The target is a DUF4410 domain-containing protein from a Myxococcales bacterium.

Target sequence: MLRGLRLLGVVAVLAAASAPTAPAHAKPSAEELSSRRGRPTVKLDRLDFPTDVAGARYFKKRLRRMLEKHVRRVEWGAGRNNTIEYRFAVTTLKLEKHDDVLRVSCTAVGRLPGGKSAKSHISFGGDPRKRNHVVEHVLEIVSRGVITRLAELERVRRGDLDKSRVRAPRNNED

Starting binder: QRRRRRSVLRMSARSANGLNMDITFEDDDGVPYSDAFVADIAAQLQKLGAGLNLSIEVSQEEDEEDEEEDQ

Modelled complex:
């Protein structure tokens, strides 16, 4: 009916209220957001691993590599030139062999500087003839899950969960 | 006290041969575990099952005051 009402911008105020938290009308891609904000640097501050397990040094080295891989493959939020120093601990790793089954139980905890943590426990019965393979797969799953969850919690803390394609794992959007 | 919002994801995988895999994830943040997260972990469990067609049970708790279950 009347275009004169637009003169006060009352509709614009309502439109602004509906969109003020949206990115500035430009609809940036994930690449553009990463380029503009940078990325946090994520470093392992401490890795604790049981010493009473045969091959503990080997498994700890493998786990460190797994953690480095997982950290690089997840999104931690829009960076502001900050560093995230996380801690990771395998608090329990028990191997029990009963003839034809090797049961591996593992508890792992990851912790962010702000006090948030993620914990995982797995119990798995595998082939005793493939001991290292079984343990490494157990470590892979718990480390993958804990790191992915820590990154999700950090993104929630940063308010960066509005981009569904960067959920954990972020490459699922395709 | 401050665990009034806790998220727990439990997954159990069984095969017809009786293979048993149990995994839990938990934190004190109350954020639900996404379907993508659950699917990713399920895929990793299938890899451990050596390609067996596993039956995977999933249950998720996002609860306010169930501190009685801490182990």
């Amino acid at each position: 009916m009347l275009r004169g009402l637009r003169l006060l911008g009352v509709v614009a105020v309502l439109a602004a209220a509906s969109a003020p938290t949206a990115p500035a009308h430009a609809k940036p891609s994930a690449e553009e957001l990463s380029s503009r904000r940078g990325r946090p640097t994520v470093k392992l501050d401490r890795l604790d691993f049981p010493t009473d397990v045969a091959g503990a040094r080997y498994f700890k080295k493998r786990l460190r590599r797994m953690l480095e891989k997982h950290v690089r493959r997840v999104e931690w939020g829009a960076g502001r030139n900050n560093t995230i120093e996380y801690r990771f601990a395998v608090t329990t790793l028990k191997l029990e062999k009963h003839d034809d089954v090797l049961r591996v139980s593992c508890t792992a905890v990851g912790r962010l500087p702000g006090g948030k943590s993620a914990k995982s426990h797995i119990s798995f019965g595998g082939d005793p003839r493939k001991r290292n393979h079984v343990v490494e797969h157990v470590l892979e799953i718990v480390s993958r899950g804990v790191i992915t969850r820590l990154a999700e919690l950090e993104r929630v803390r940063r308010g960066d969960l509005d981009k569904s394609r960067v959920r954990a794992p972020r490459n699922n959007e395709d | 006290q401050r665990r009034r919002r806790r998220s727990v994801l439990r997954m159990s995988a069984r095969s017809a041969n009786g293979l048993n895999m149990d995994i839990t994830f938990e934190d004190d943040d109350g954020v639900p575990y996404s379907d993508a997260f659950v699917a990713d972990i399920a895929a990793q469990l299938q890899k451990l099952g050596a390609g067996l067609n596993l039956s995977i049970e999933v249950s998720q708790e996002e609860d306010e005051e169930d501190e009685e279950e801490d182990q």

All structures here are predicted, and each effect comes from comparing modelled interfaces, not from measurement.

## Positions 26 and 33

Computed for E26D+Y33R: much weaker binding than the starting design. On binder strand 2, E26 lies against target K119 and forms a salt bridge with it; the shorter D26 keeps only the backbone hydrogen bond. In a binder loop, Y33 rests on target R149, and R33 brings a like charge to that spot. Lost attraction and new repulsion could both contribute. The starting design remains the incumbent, the best so far.

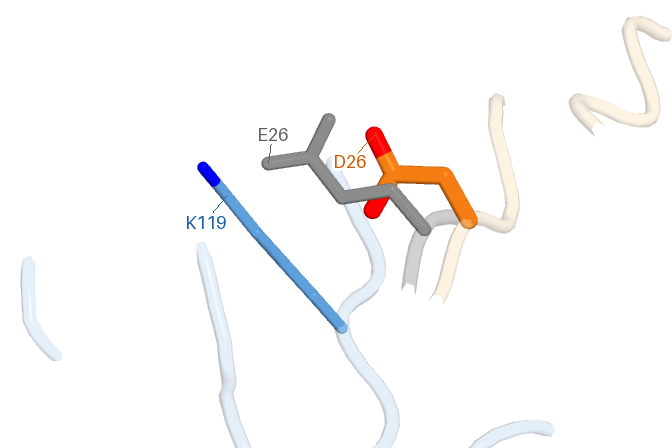
E26D beside target K119, with the old side chain gray, the new one orange and target residues blue. Here and below, any dashes link polar atoms that lie close in one sampled model; the text follows the consensus of the predictions, so the two can differ.

## Positions 29 and 41

With D29Q+I41Y, the binder's predicted hold on the target loosens. Loop residue 29 still touches target K116 and L153, but its salt bridge to K116 becomes a hydrogen bond. On helix 1, I41 only grazes target G145, whereas Y41 presses against G145 and I141 and hydrogen-bonds to the I141 backbone. The binder moves, and E26 loses its side-chain contacts with target K119. The bulky tyrosine may displace it, but the replacements cannot be separated, and neither is kept.

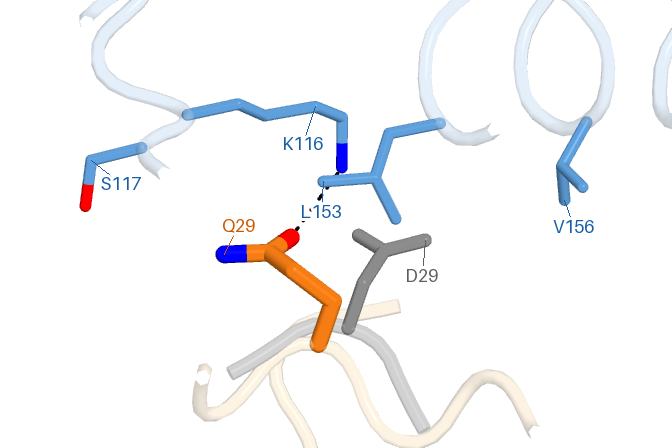
D29Q with target K116, S117, L153 and V156.

## Position 22

D22E is predicted to be roughly binding-neutral. Both residues pair with target S123 through the backbone of binder strand 2, which probably explains why side-chain length matters little. The binder repositions and loses the salt bridge from its E26 to target K119 at no evident cost. The incumbent stays.

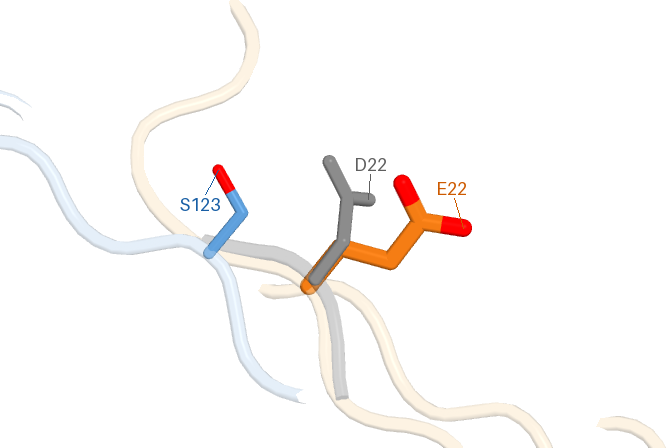
D22E beside target S123, with the old binder laid onto the new pose.

## Position 23

Computed for I23V: essentially unaltered binding. Valine, like isoleucine, is a hydrophobic, beta-branched residue suited to a strand, and it sits against target I122 just as I23 does. The extra carbon of isoleucine seems dispensable, and the incumbent is unchanged.

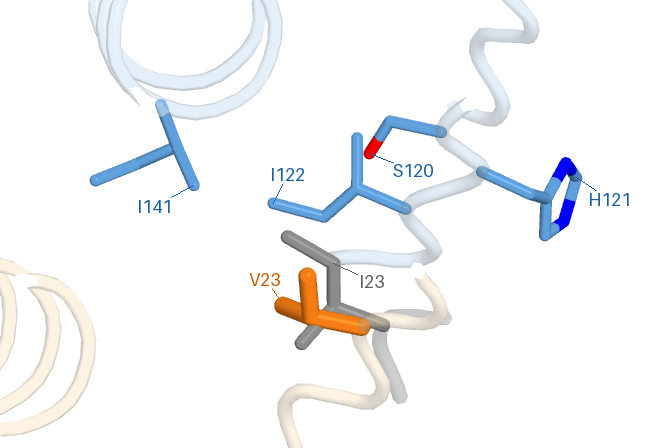
I23V among target S120, H121, I122 and I141.

## Position 29

With D29F, the modelled hold on the target tightens. The binder loop gives up its salt bridge to target K116 but stays against K116 and L153. An uncharged side chain may suit the leucine and the lysine's hydrocarbon stem better than a carboxylate does. The binder also resettles, bringing its L19 onto target F124 and breaking the salt bridge from its E26 to target K119, so the gain need not be local. This variant becomes the incumbent.

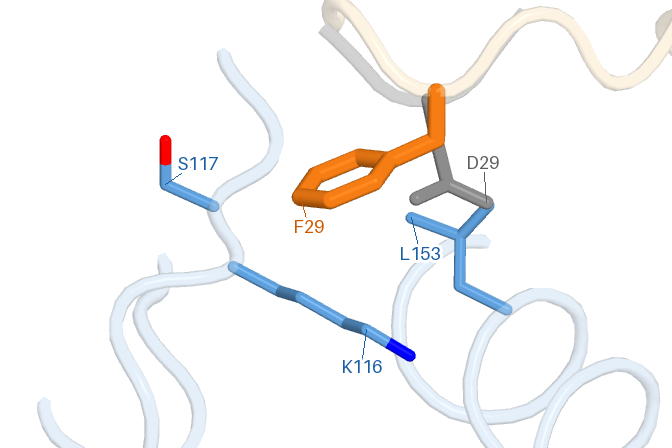
D29F with target K116, S117 and L153, the old binder laid onto the new pose.

## Positions 23 and 69

I23V+E69D is about binding-neutral in the model. V23 again preserves the contact with target I122, while position 69, in the binder's acidic tail, has no lasting contact as either residue. The binder moves without clear benefit, and the incumbent still carries only D29F.

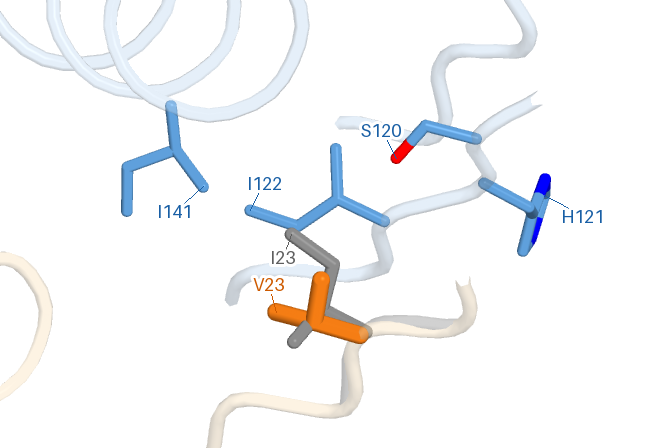
I23V with target S120, H121, I122 and I141.

## Positions 26 and 60

Computed for E26F+Q60E: weaker binding. F26 retains both the backbone hydrogen bond and the side-chain contact with target K119, and position 60, on binder strand 3, makes no stable contact before or after. The binder's placement changes, but the contacts do not explain the loss. Both replacements are dropped.

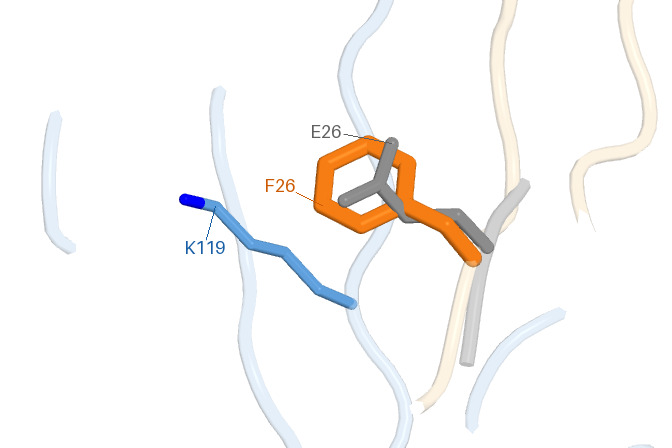
E26F beside target K119.

## Position 22 again

With D22S, the predicted hold is little changed. Serine removes the charge yet keeps the backbone pairing with target S123, even as the binder adjusts its position. Together with D22E, this suggests that the main chain does the work here. The incumbent keeps D22.

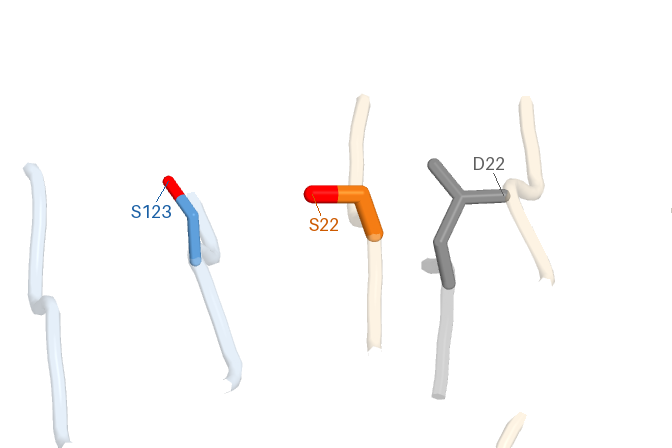
D22S beside target S123.

## Position 33

Y33D is a large predicted loss for binding. An acid near target R149 might look attractive, but D33 makes no lasting contact with the target, whereas the tyrosine ring lies against that arginine. The binder moves, and new hydrogen bonds from its D28 to target S117 do not compensate. Since the variant containing Y33R also fares badly, the ring appears more useful than either charge. Y33 stays.

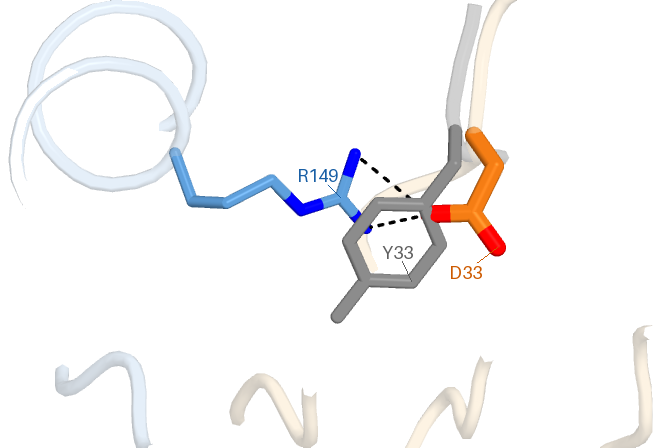
Y33D near target R149.

## Positions 23 and 57

Computed for I23Y+E57Y: much weaker binding. Y23 reaches beyond target I122 to H121 and I141, hydrogen-bonding to S120 and the I141 backbone. Position 57, on binder strand 3, stays clear of the target. As the binder moves, its F25 gains target V146, but L19 leaves target F124 and F29 leaves target L153. A plausible reading is that Y23 is too large and disturbs both ends of the strand, though E57Y may contribute. The variant is discarded.

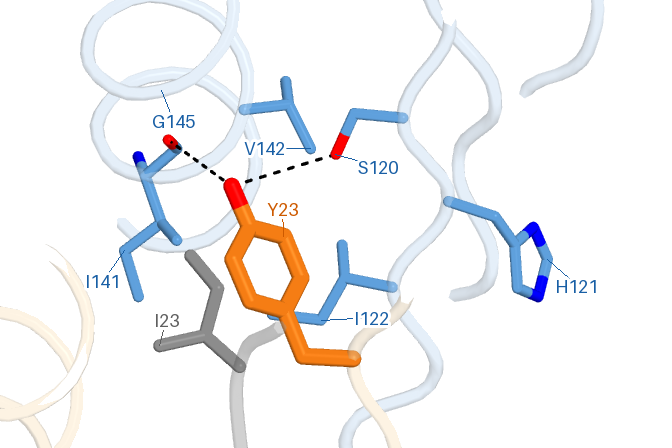
I23Y among target S120, H121, I122, I141, V142 and G145.

## Positions 23 and 40

With I23T+D40N, the modelled hold loosens. The polar T23 only brushes target H121 and I122, and on helix 1, N40 reduces the salt bridge with target R144 to a hydrogen bond. Contacts also rearrange around the binder's 27–31 stretch, and its L19 leaves target F124. Poorer hydrophobic contact or the missing charge could be responsible. The incumbent stands.

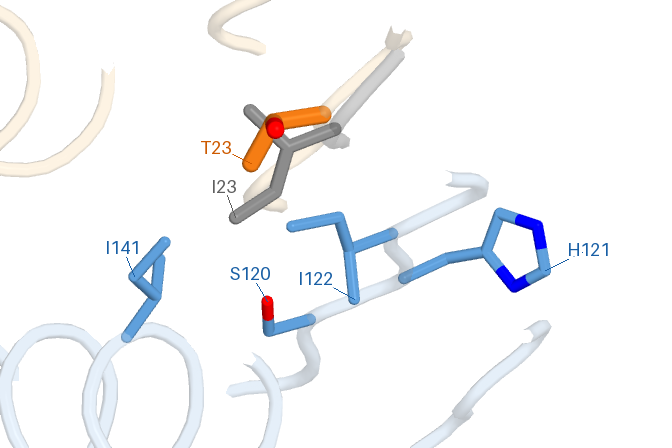
I23T with target S120, H121, I122 and I141.

## Positions 23 and 48

I23V+L48V is a predicted gain for binding. V23 keeps its contact with target I122. On binder helix 1, L48 touches target F124, H137 and I141, and the smaller V48 lets go of I141. Because I23V alone was neutral on an earlier incumbent, L48V is the likelier source, although the pair may act together. The contacts do not show why less bulk helps. Both replacements join D29F in the incumbent.

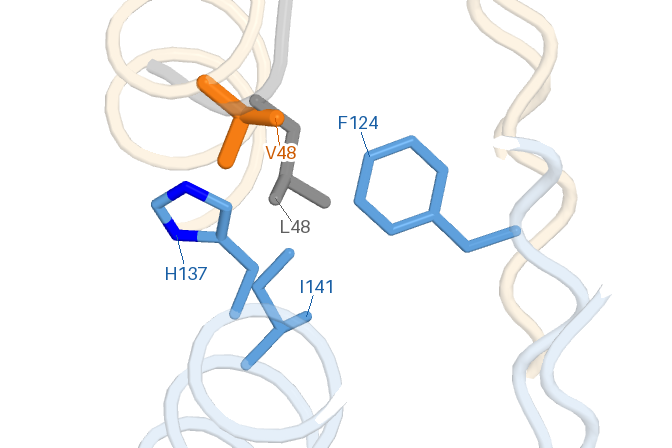
L48V with target F124, H137 and I141.

## Position 29 revisited

Computed for F29N: about the same binding. N29 still lies against target K116 and L153 and adds a hydrogen bond to the backbone of target S117. An aromatic ring is therefore not essential in this loop; the earlier gain may owe more to removing aspartate's charge. The incumbent retains F29.

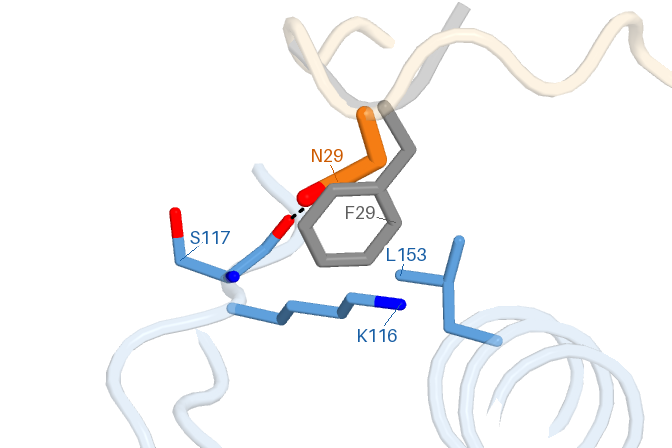
F29N with target K116, S117 and L153.

## Positions 20 and 26

With N20D+E26I, the predicted hold loosens. On binder strand 2, D20 keeps the backbone pairing with target G125 and adds a salt bridge to target R103. I26 keeps its backbone bond to target K119 but loses the side-chain contact. That loss may outweigh the new bridge, although neither replacement is isolated. Neither is carried forward.

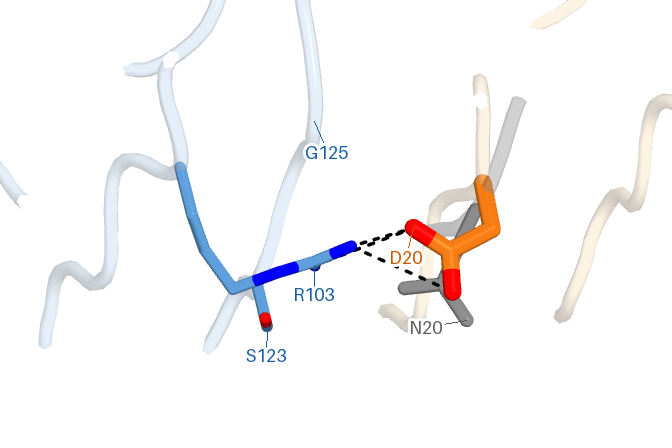
N20D with target R103, S123 and G125.

## Position 19

L19Y is close to binding-neutral in the prediction. At the start of binder strand 2, leucine leans on target F124, while tyrosine instead meets target V101, G125, G126 and D127. One patch of contact seems to substitute for the other, and the incumbent keeps L19.

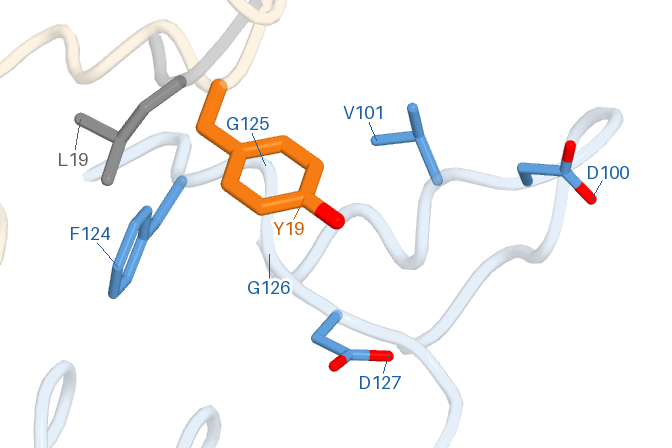
L19Y with target D100, V101, F124, G125, G126 and D127.

## Position 33 again

Computed for Y33F: essentially unaltered binding. Phenylalanine rests on target R149 as tyrosine does, so the hydroxyl appears unnecessary. Set against the charged replacements, this points to the aromatic ring, a common partner for arginine, as the useful feature. The incumbent is unchanged.

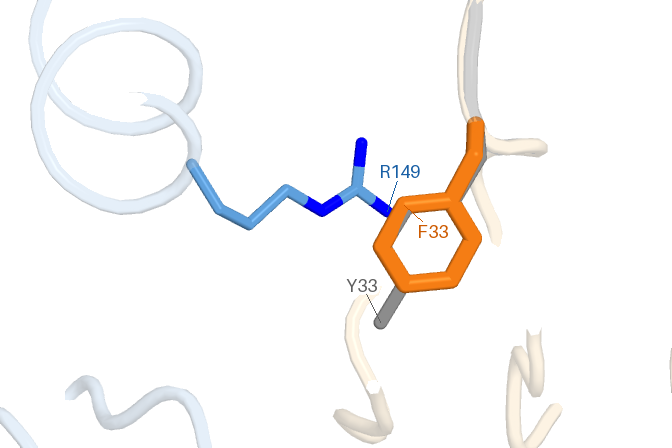
Y33F beside target R149, with the old binder laid onto the new pose.

## Positions 20 and 69

With N20D+E69D, the modelled hold stays about the same. D20 again bridges to target R103, position 69 remains out of contact, and a change in placement brings binder V23 against target I141. The bridge offers no evident advantage, but N20D also seems harmless, making E26I the likelier cause of the loss with N20D+E26I. The incumbent stays.

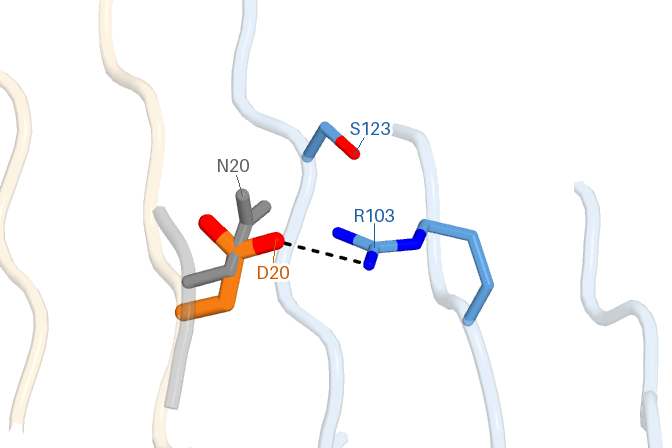
N20D with target R103 and S123.

## Positions 24 and 29

T24I+F29I is predicted to be roughly binding-neutral. I24 preserves the strand's backbone hydrogen bonds to target S120 and H121. I29 keeps target L153 but exchanges K116 for R149, while binder D27 gains target A118 and binder V31 loses L153. These trades appear to balance, and neither replacement is adopted.

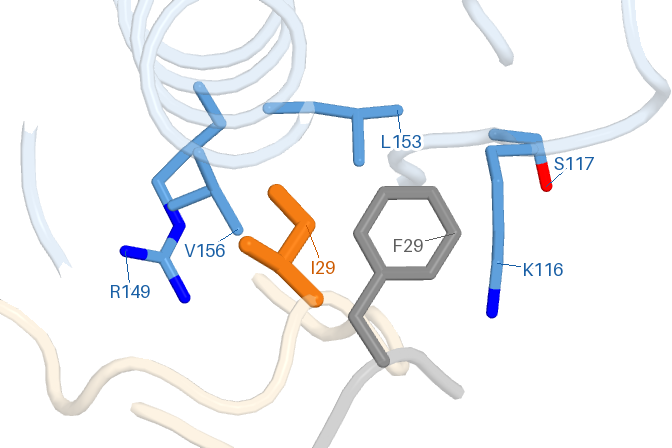
F29I with target K116, S117, R149, L153 and V156.

## What the predictions favor

The best design overall carries I23V+D29F+L48V. It has a confidently modelled interface and is predicted to bind more tightly than the starting design.

Final binder: QRRRRRSVLRMSARSANGLNMDVTFEDDFGVPYSDAFVADIAAQLQKVGAGLNLSIEVSQEEDEEDEEEDQ

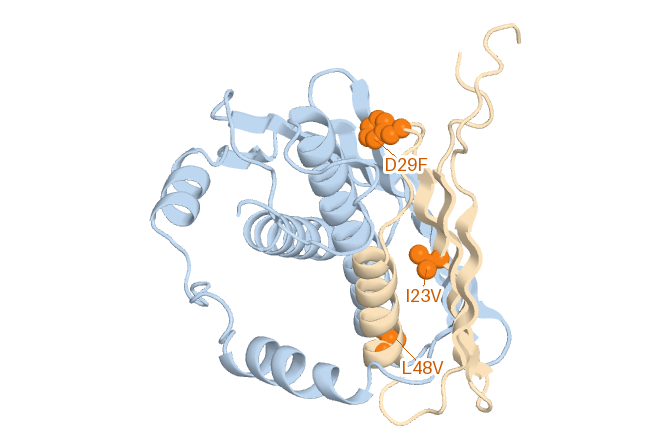
The whole final complex, with the target pale blue, the binder pale orange and the side chains that differ from the start as orange spheres.

The predictions favor a binder strand that pairs with the target's K119–G125 strand through the backbones of binder residues 20, 22, 24 and 26. The first three tolerate the side chains tried. Glutamate is the safest choice at 26, since every variant replacing it fares worse, though always alongside another replacement.

Between these, binder M21, V23 and F25 meet target F124, I122 and G145 respectively. Position 23 favors valine or isoleucine; variants with bulky tyrosine or polar threonine there lose ground.

Against the target helix, the models favor an aromatic ring at binder position 33, resting on R149. At 29, near target L153, they favor an uncharged residue: phenylalanine improves on aspartate, and asparagine or isoleucine appears to serve about as well. On binder helix 1, valine at 48, paired with V23, suits target F124 and H137. Binder F37 also lies along the target helix, and D27 and D40 form salt bridges with target R149 and R144, though none of the three is tested alone.

The predictions argue most clearly against replacing the ring at 33 with a charged residue. They also warn against valuing contacts for their own sake: the salt bridge to target R103 brings no clear benefit, and variants with tyrosine at 23 or 41 add local contacts yet are expected to bind more weakly.